The target is ribosome maturation factor RimM from Cytophagia: MNIDDCYQLGYIIKPHGLKGELQLLLDVDSPEDYQNLESVFVRQGQQLVPFFIEYINVRSEKAIVAFDEIQDFEQAKTLKGAELYLPLSALPEPSGDQFYLHEIDSFQVISQSGQSVGCIKNVIESGPQLILVVENVGGIEILLPYTESLLIKLDREAKEMHINIADGLIDVYTNPENED

The starting design is a 69-residue minibinder: SFKLNMTADQMFELIKVYKATRGKSKEEQKQILLETLNKMGWQKSEKDKWYLIDALFDRKLFREIMLSQ

Co-folded model of the target and the binder:
């Protein structure tokens, strides 16, 4: 399975009890959407290995899970720290101006003046804000700080993200005198 | 070695069908799983499809297959 076709649900914190249960951190916006999860991919080295969920109990951003494959503490210990993945099709539907980070990959960024800045190549989480890595037509990468307050409009049909951009910010990346 | 070449979506669907059909006889469940593999267009021989289906009932083998990819 290709990890680029998946999103990270979270990771396994530690064993829970003596019968193979595991405590998870659900690093997602709406953990409650996963109360009926039937399987999850567990990262093992370079591979994503599907595990079958016997039951899961979600409480806030944490959950207790029992996997069919894991029946005692010693088996559970082997999974401590393992990352958890789901296919992108399993993402809950977004609402309003909320969006998934992968959803805006390849969107065009449009400034408040209506100018096309470039195409989003990557999104980096930086504390309470995002950094949009935008490539312009000249192949120059422009790093745009983003918070929800900067969003003017998200046009999913046109694949456009309209945002307020601080005056002069783009010039930092595109002005030849700043490359030194 | 056995190359799975299955997408994450195909695997997720296969597991859903496996769990949804647990109340049926093993023979009936295996036939439903074969139909599922055929419908999703997984480009493998019938022997390879049966190998994966049998592995769903032998989780140690299934895990070994996934780790060998």
């Amino acid at each position: 399975m290709n990890i680029d076709d998946c999103y990270q649900l979270g990771y396994i914190i530690k064993p829970h009890g003596l019968k193979g249960e595991l405590q998870l951190l659900l690093d997602v916006d709406s953990p409650e959407d996963y109360q009926n999860l039937e399987s999850v991919f567990v990262r093992q080295g370079q591979q994503l290995v599907p595990f079958f969920i016997e039951y899961i109990n979600v409480r806030s951003e944490k959950a207790i899970v029992a996997f069919d494959e894991i029946q005692d503490f010693e088996q559970a210990k082997t999974l401590k720290g393992a990352e958890l993945y789901l296919p992108l099709s399993a993402l809950p539907e977004p609402s309003g101006d909320q969006f998934y980070l992968h959803e805006i990959d390849s969107f065009q960024v449009i400034s408040q003046s209506g100018q096309s800045v470039g195409c989003i190549k990557n999104v980096i989480e930086s504390g309470p804000q995002l950094i949009l890595v935008v490539e312009n037509v000249g192949g120059i990468e422009i790093l745009l700080p983003y918070t929800e307050s900067l969003l003017i409009k998200l046009d999913r049909e046109a694949k456009e993200m309209h945002i307020n951009i601080a005056d002069g910010l783009i010039d930092v990346y595109t002005n030849p005198e700043n490359e030194d | 070695s056995f190359k799975l070449n299955m997408t994450a979506d195909q695997m997720f669907e296969l597991i859903k069908v496996y769990k949804a059909t647990r109340g049926k006889s093993k023979e009936e469940q295996k036939q439903i799983l074969l139909e599922t593999l055929n419908k999703m267009g997984w480009q493998k021989s019938e022997k390879d499809k049966w190998y994966l289906i049998d592995a769903l009932f032998d989780r140690k083998l299934f895990r070994e297959i996934m780790l060998s990819q």

The binder's first and fourth helices lie against a largely hydrophobic patch formed by RimM's F41, V49, P50, F52, L86 and P87, bordered by the acidic loop residues E38, D68 and E69. All structures and binding effects here are computed, not measured.

What does L4W do in the binder's opening loop? Predicted affinity decreases. The leucine only grazes the target's M1, and the larger tryptophan finds no lasting contact at all.

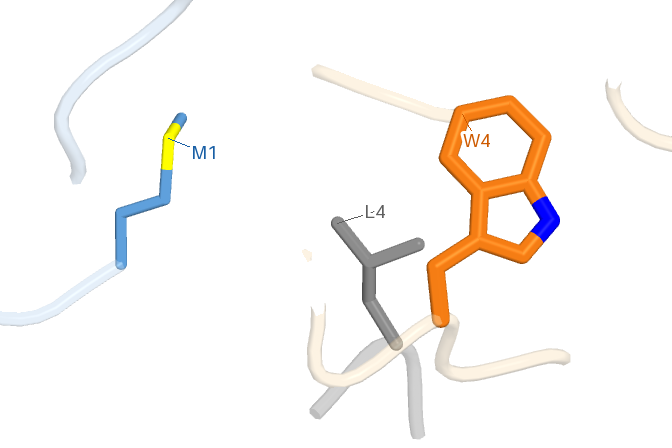
L4W near the target's M1, with the old side chain in gray, the new one in orange and target residues in blue. In every panel, a dashed line is a polar contact in that particular model; the text goes by what most predictions agree on, which may be fewer bonds.

How do M6Y and F62A fare together? Predicted binding is much weaker, and the variant has no reliable placement on RimM. The binder's M6 hardly reaches the target, whereas its F62 rests on RimM's P50 and F52. Alanine may leave a hollow there, though the tyrosine could also be responsible.

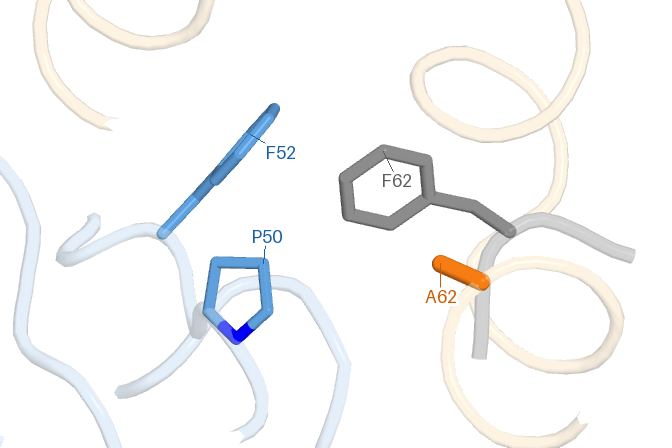
F62A with the target's P50 and F52.

What about M66Q, in the fourth helix? Predicted affinity is essentially unchanged. Methionine lies against the target's V49 and P50, and the similarly flexible glutamine keeps the P50 contact. The parent sequence stays as it is.

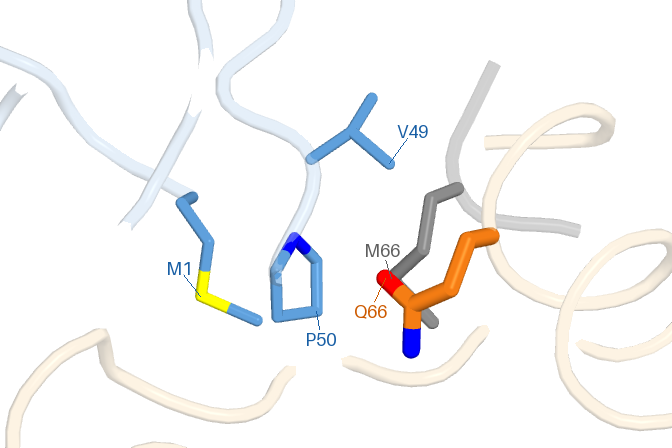
M66Q with the target's M1, V49 and P50.

What happens with T7F and Y18V? The pair comes out behind in the prediction. Like the threonine, the phenylalanine only skims the target's N-terminal end, and valine still meets RimM's F52 as tyrosine did. Elsewhere, the binder's D9 loses its hydrogen bond to S89 and its F62 leaves F52. Thinner cover over that ring may matter, but neither swap is isolated.

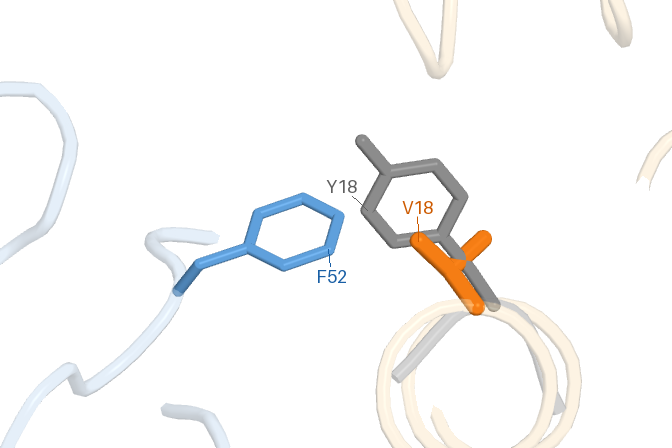
Y18V with the target's F52.

Does F12Y, in the first helix, make a difference? Predicted affinity increases sharply, and this variant becomes the parent sequence. Tyrosine keeps phenylalanine's contacts with the target's L86, P87 and A90 and also reaches L37, while the binder's M66 slips off V49. The slightly longer side chain may fill the space better; no hydrogen bond from its hydroxyl appears.

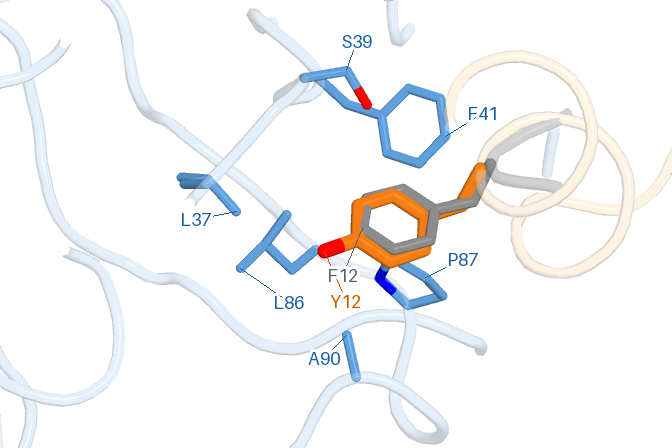
F12Y among the target's L37, S39, F41, L86, P87 and A90.

What comes of combining K19R with R59P? The combination is computed to be highly unfavorable. Lysine hydrogen-bonds to the target's backbone at E38 and I53 and leans on F52. Arginine keeps the I53 bond and the packing on E38, adding salt bridges to E38 and D68. Proline loses R59's contact with F52 and its salt bridges to D68 and E69. It also tends to disrupt helices, making it a plausible but unproven culprit.

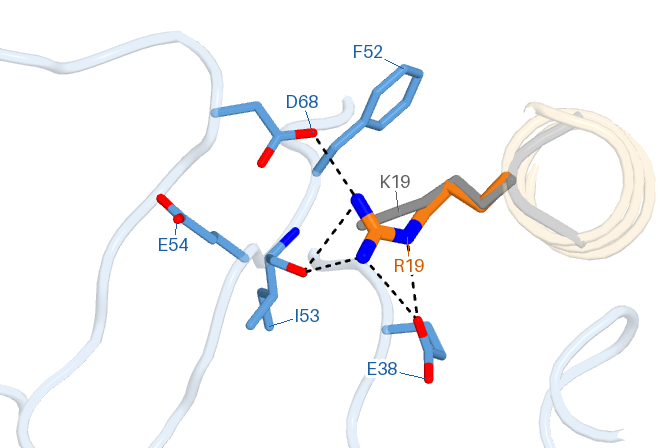
K19R near the target's E38, F52, I53 and D68, with the old binder laid onto the new pose.

And Q69L, at the binder's C-terminus? It is predicted to destabilize the complex greatly. Glutamine only brushes the target's Q47 in this parent, while leucine hydrogen-bonds to it through its own backbone, and the binder's M66 and L67 gain packing. These contacts do not account for the loss.

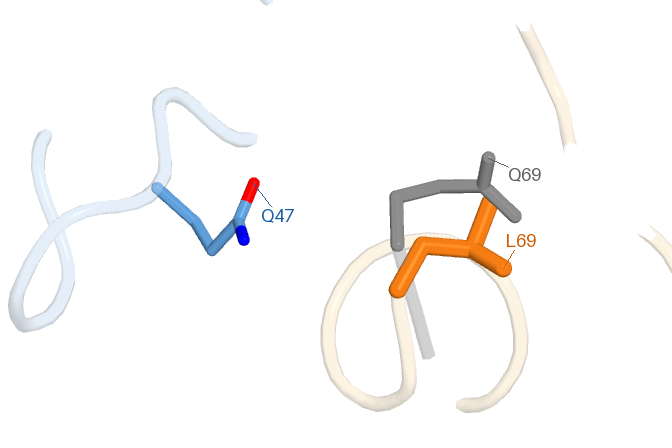
Q69L with the target's Q47.

How does RimM respond to R22K with R63Q? This variant comes out ahead in the prediction, and both swaps join the parent sequence. Lysine gives up R22's salt bridge to the target's D68. Glutamine settles against RimM's F51 and E69, where R63 only grazed Q44 and F51. The binder's M66 and L67 gain contact with V49, and L67 with Q44, although Y12 lets go of L37. A snugger fourth helix may explain the gain, but the credit cannot be divided.

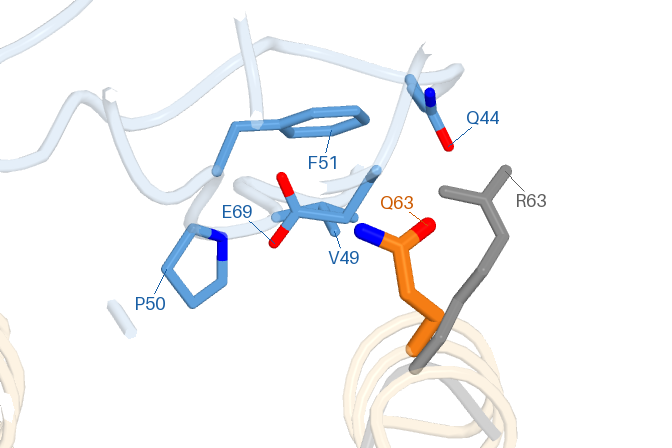
R63Q with the target's Q44, V49, P50, F51 and E69.

What is the effect of M66F? Predicted binding is weaker. The ring keeps methionine's contacts with the target's V49 and P50 and adds M1, but the binder's M11 loses P50. A rigid side chain may crowd its neighbor here in a way that methionine and glutamine do not.

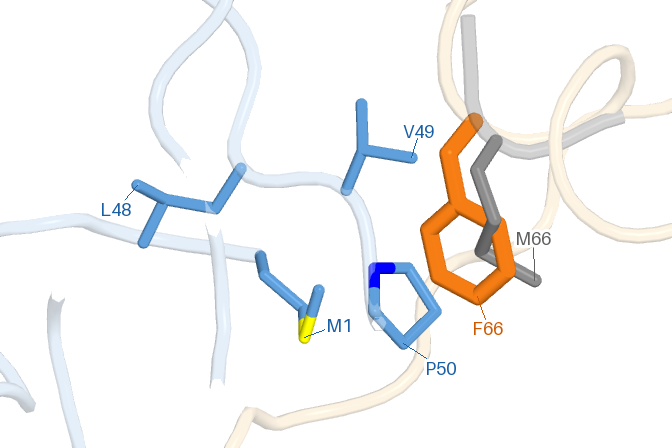
M66F with the target's M1, L48, V49 and P50.

What do M6W and T7W do to the opening loop? Predicted affinity decreases steeply, and the binder has no dependable position on the target. Both original residues merely skim RimM's M1, so little direct contact is at stake. Adjacent bulky rings may disturb the lead-in to the first helix.

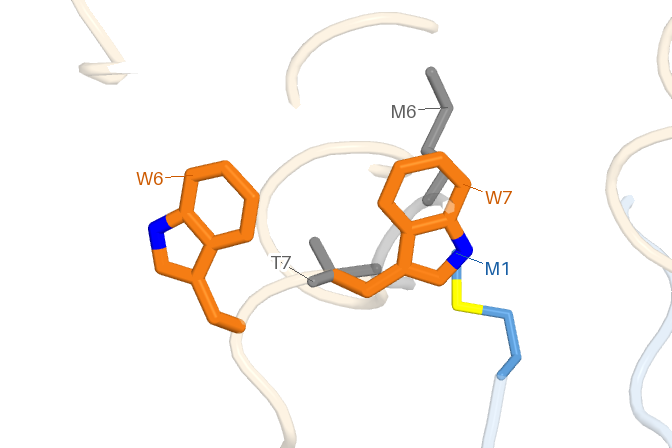
M6W and T7W near the target's M1.

Where does M66I with Q69L land? Far behind in the prediction. The binder shifts: isoleucine sits on the target's L143 and P145 instead of methionine's V49 and P50, and the terminal leucine brushes Q129 and P145 instead of Q47. Q69L was very costly alone in an earlier parent, so the isoleucine's share is unclear.

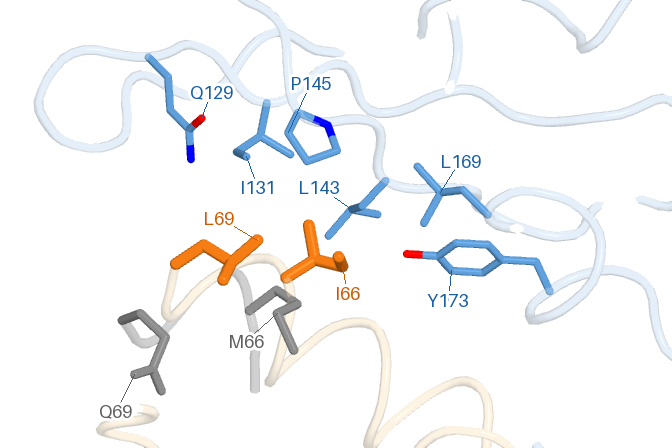
M66I and Q69L near the target's Q129, L143 and P145, with the old binder laid onto the new pose.

What follows from the charge reversal K19E? Predicted binding is far weaker. The binder adopts another pose, trading lysine's hydrogen bonds to the target's E38 and I53 backbone for one to the backbone of G168. Glutamate cannot donate to backbone carbonyls as lysine can, and nearby E38 and D68 probably repel it.

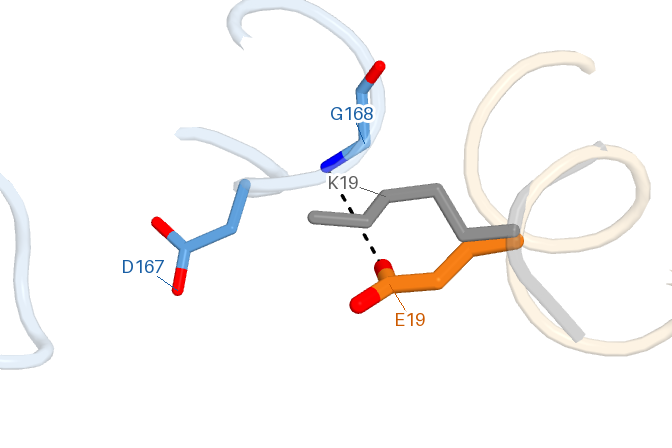
K19E near the target's D167 and G168, with the old binder laid onto the new pose.

How does M11F play out? The swap is computed to be very unfavorable, leaving no trustworthy model of the complex. Methionine fits among the target's M1, F41 and P50, a space that may suit a bendable chain better than a flat ring.

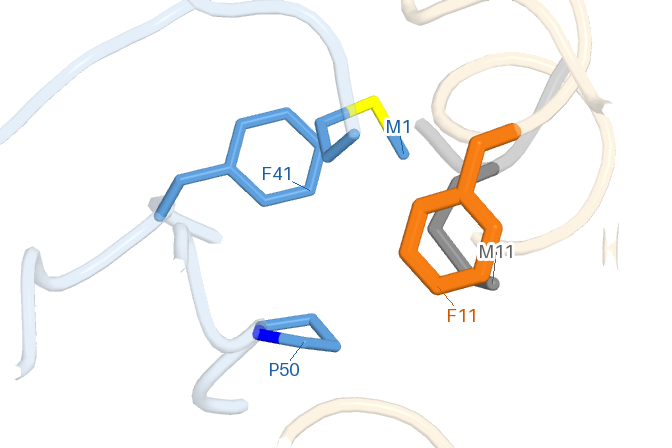
M11F with the target's M1, F41 and P50.

What does F62L change? It is predicted to stabilize the complex and enters the parent sequence. Leucine covers the target's P50 and F52 just as phenylalanine did, while the binder's M66 gains M1 and its K19 leaves F52. A medium-sized hydrophobic side chain may let the helix seat better while still filling space that alanine would leave empty.

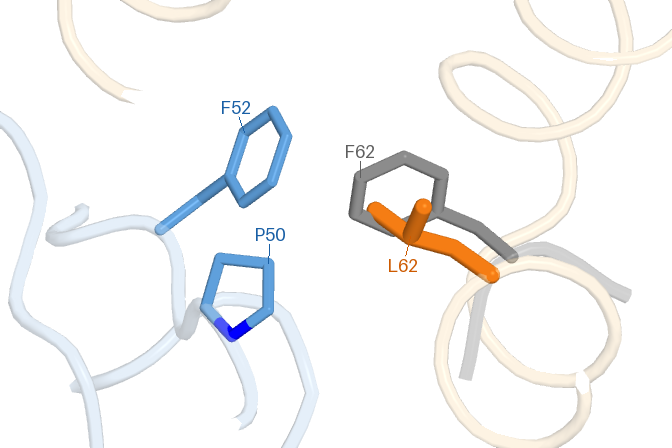
F62L with the target's P50 and F52.

Does D9S matter? Predicted affinity holds steady, and the parent sequence keeps D9. Serine hydrogen-bonds to the target's S89 as aspartate does, suggesting that the charge is dispensable.

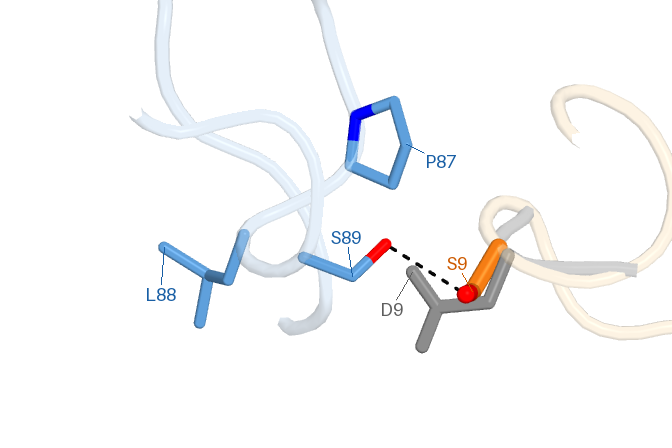
D9S with the target's P87, L88 and S89.

What about T7L? The variant comes out level in the prediction and is not carried forward. Threonine grazes the target's M1, and leucine grazes M1 and D5. The binder's D9 loses its hydrogen bond to S89 with no evident net cost.

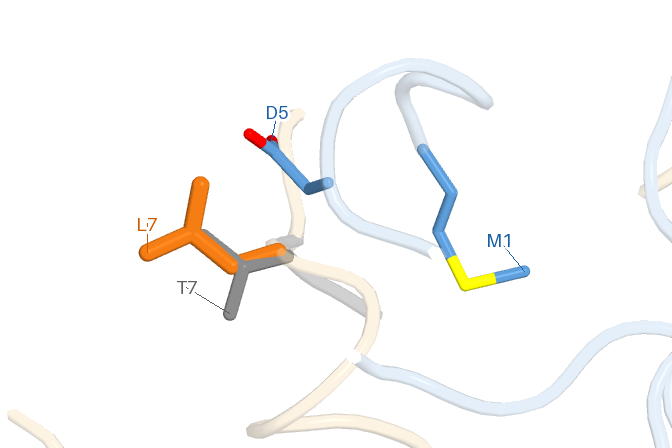
T7L with the target's M1 and D5.

How does R59W compare? Predicted binding is about the same, so the arginine stays. Tryptophan gives up the F52 contact and the salt bridges to the target's D68 and E69, but lies against V49, F51 and E69 and hydrogen-bonds to the P50 backbone. The new contacts seem to offset the old, which suggests that proline's problem at this position would be more than lost charge.

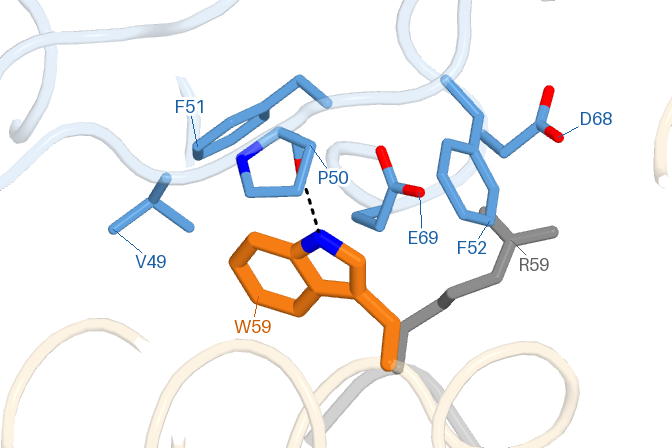
R59W with the target's V49, P50, F51, F52, D68 and E69.

The best design carries F12Y, R22K, F62L and R63Q, and its predicted binding is much stronger than that of the start, with a confidently modelled interface: SFKLNMTADQMYELIKVYKATKGKSKEEQKQILLETLNKMGWQKSEKDKWYLIDALFDRKLLQEIMLSQ

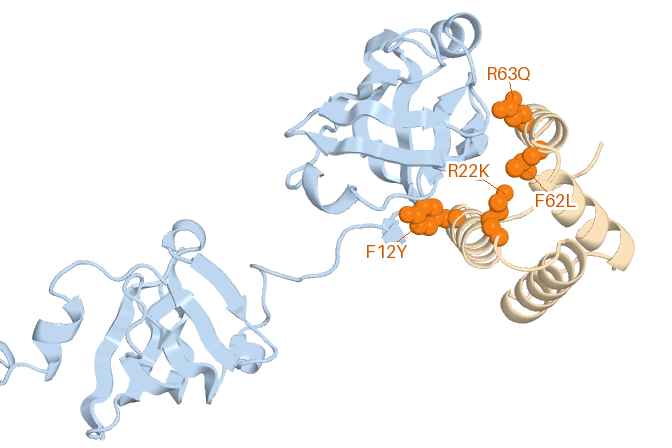
The final complex, with the target in pale blue, the binder in pale orange and side chains that differ from the start as orange spheres.

For this face of RimM, the predictions favor a well-fitted hydrophobic core. On the binder's first helix, that means tyrosine at 12 against the target's F41, L86, P87 and A90, and flexible methionine at 11, with I15 and Y18 covering RimM's F52. On the fourth, it means leucine at 62 over the target's P50 and F52, a flexible methionine or glutamine at 66, and L67 beside V49. Glutamine at 63 is favored together with lysine at 22.

At the rim, the predictions favor lysine at binder position 19, donating hydrogen bonds to the target's backbone. Position 59 accepts arginine or tryptophan, and position 9 aspartate or serine. They disfavor glutamate at 19, phenylalanine at 11 or 66, leucine at 69 and tryptophan at 4. Aromatic rings at 6 or 7, valine at 18, proline at 59 and alanine at 62 also look risky, though each is seen only alongside another swap.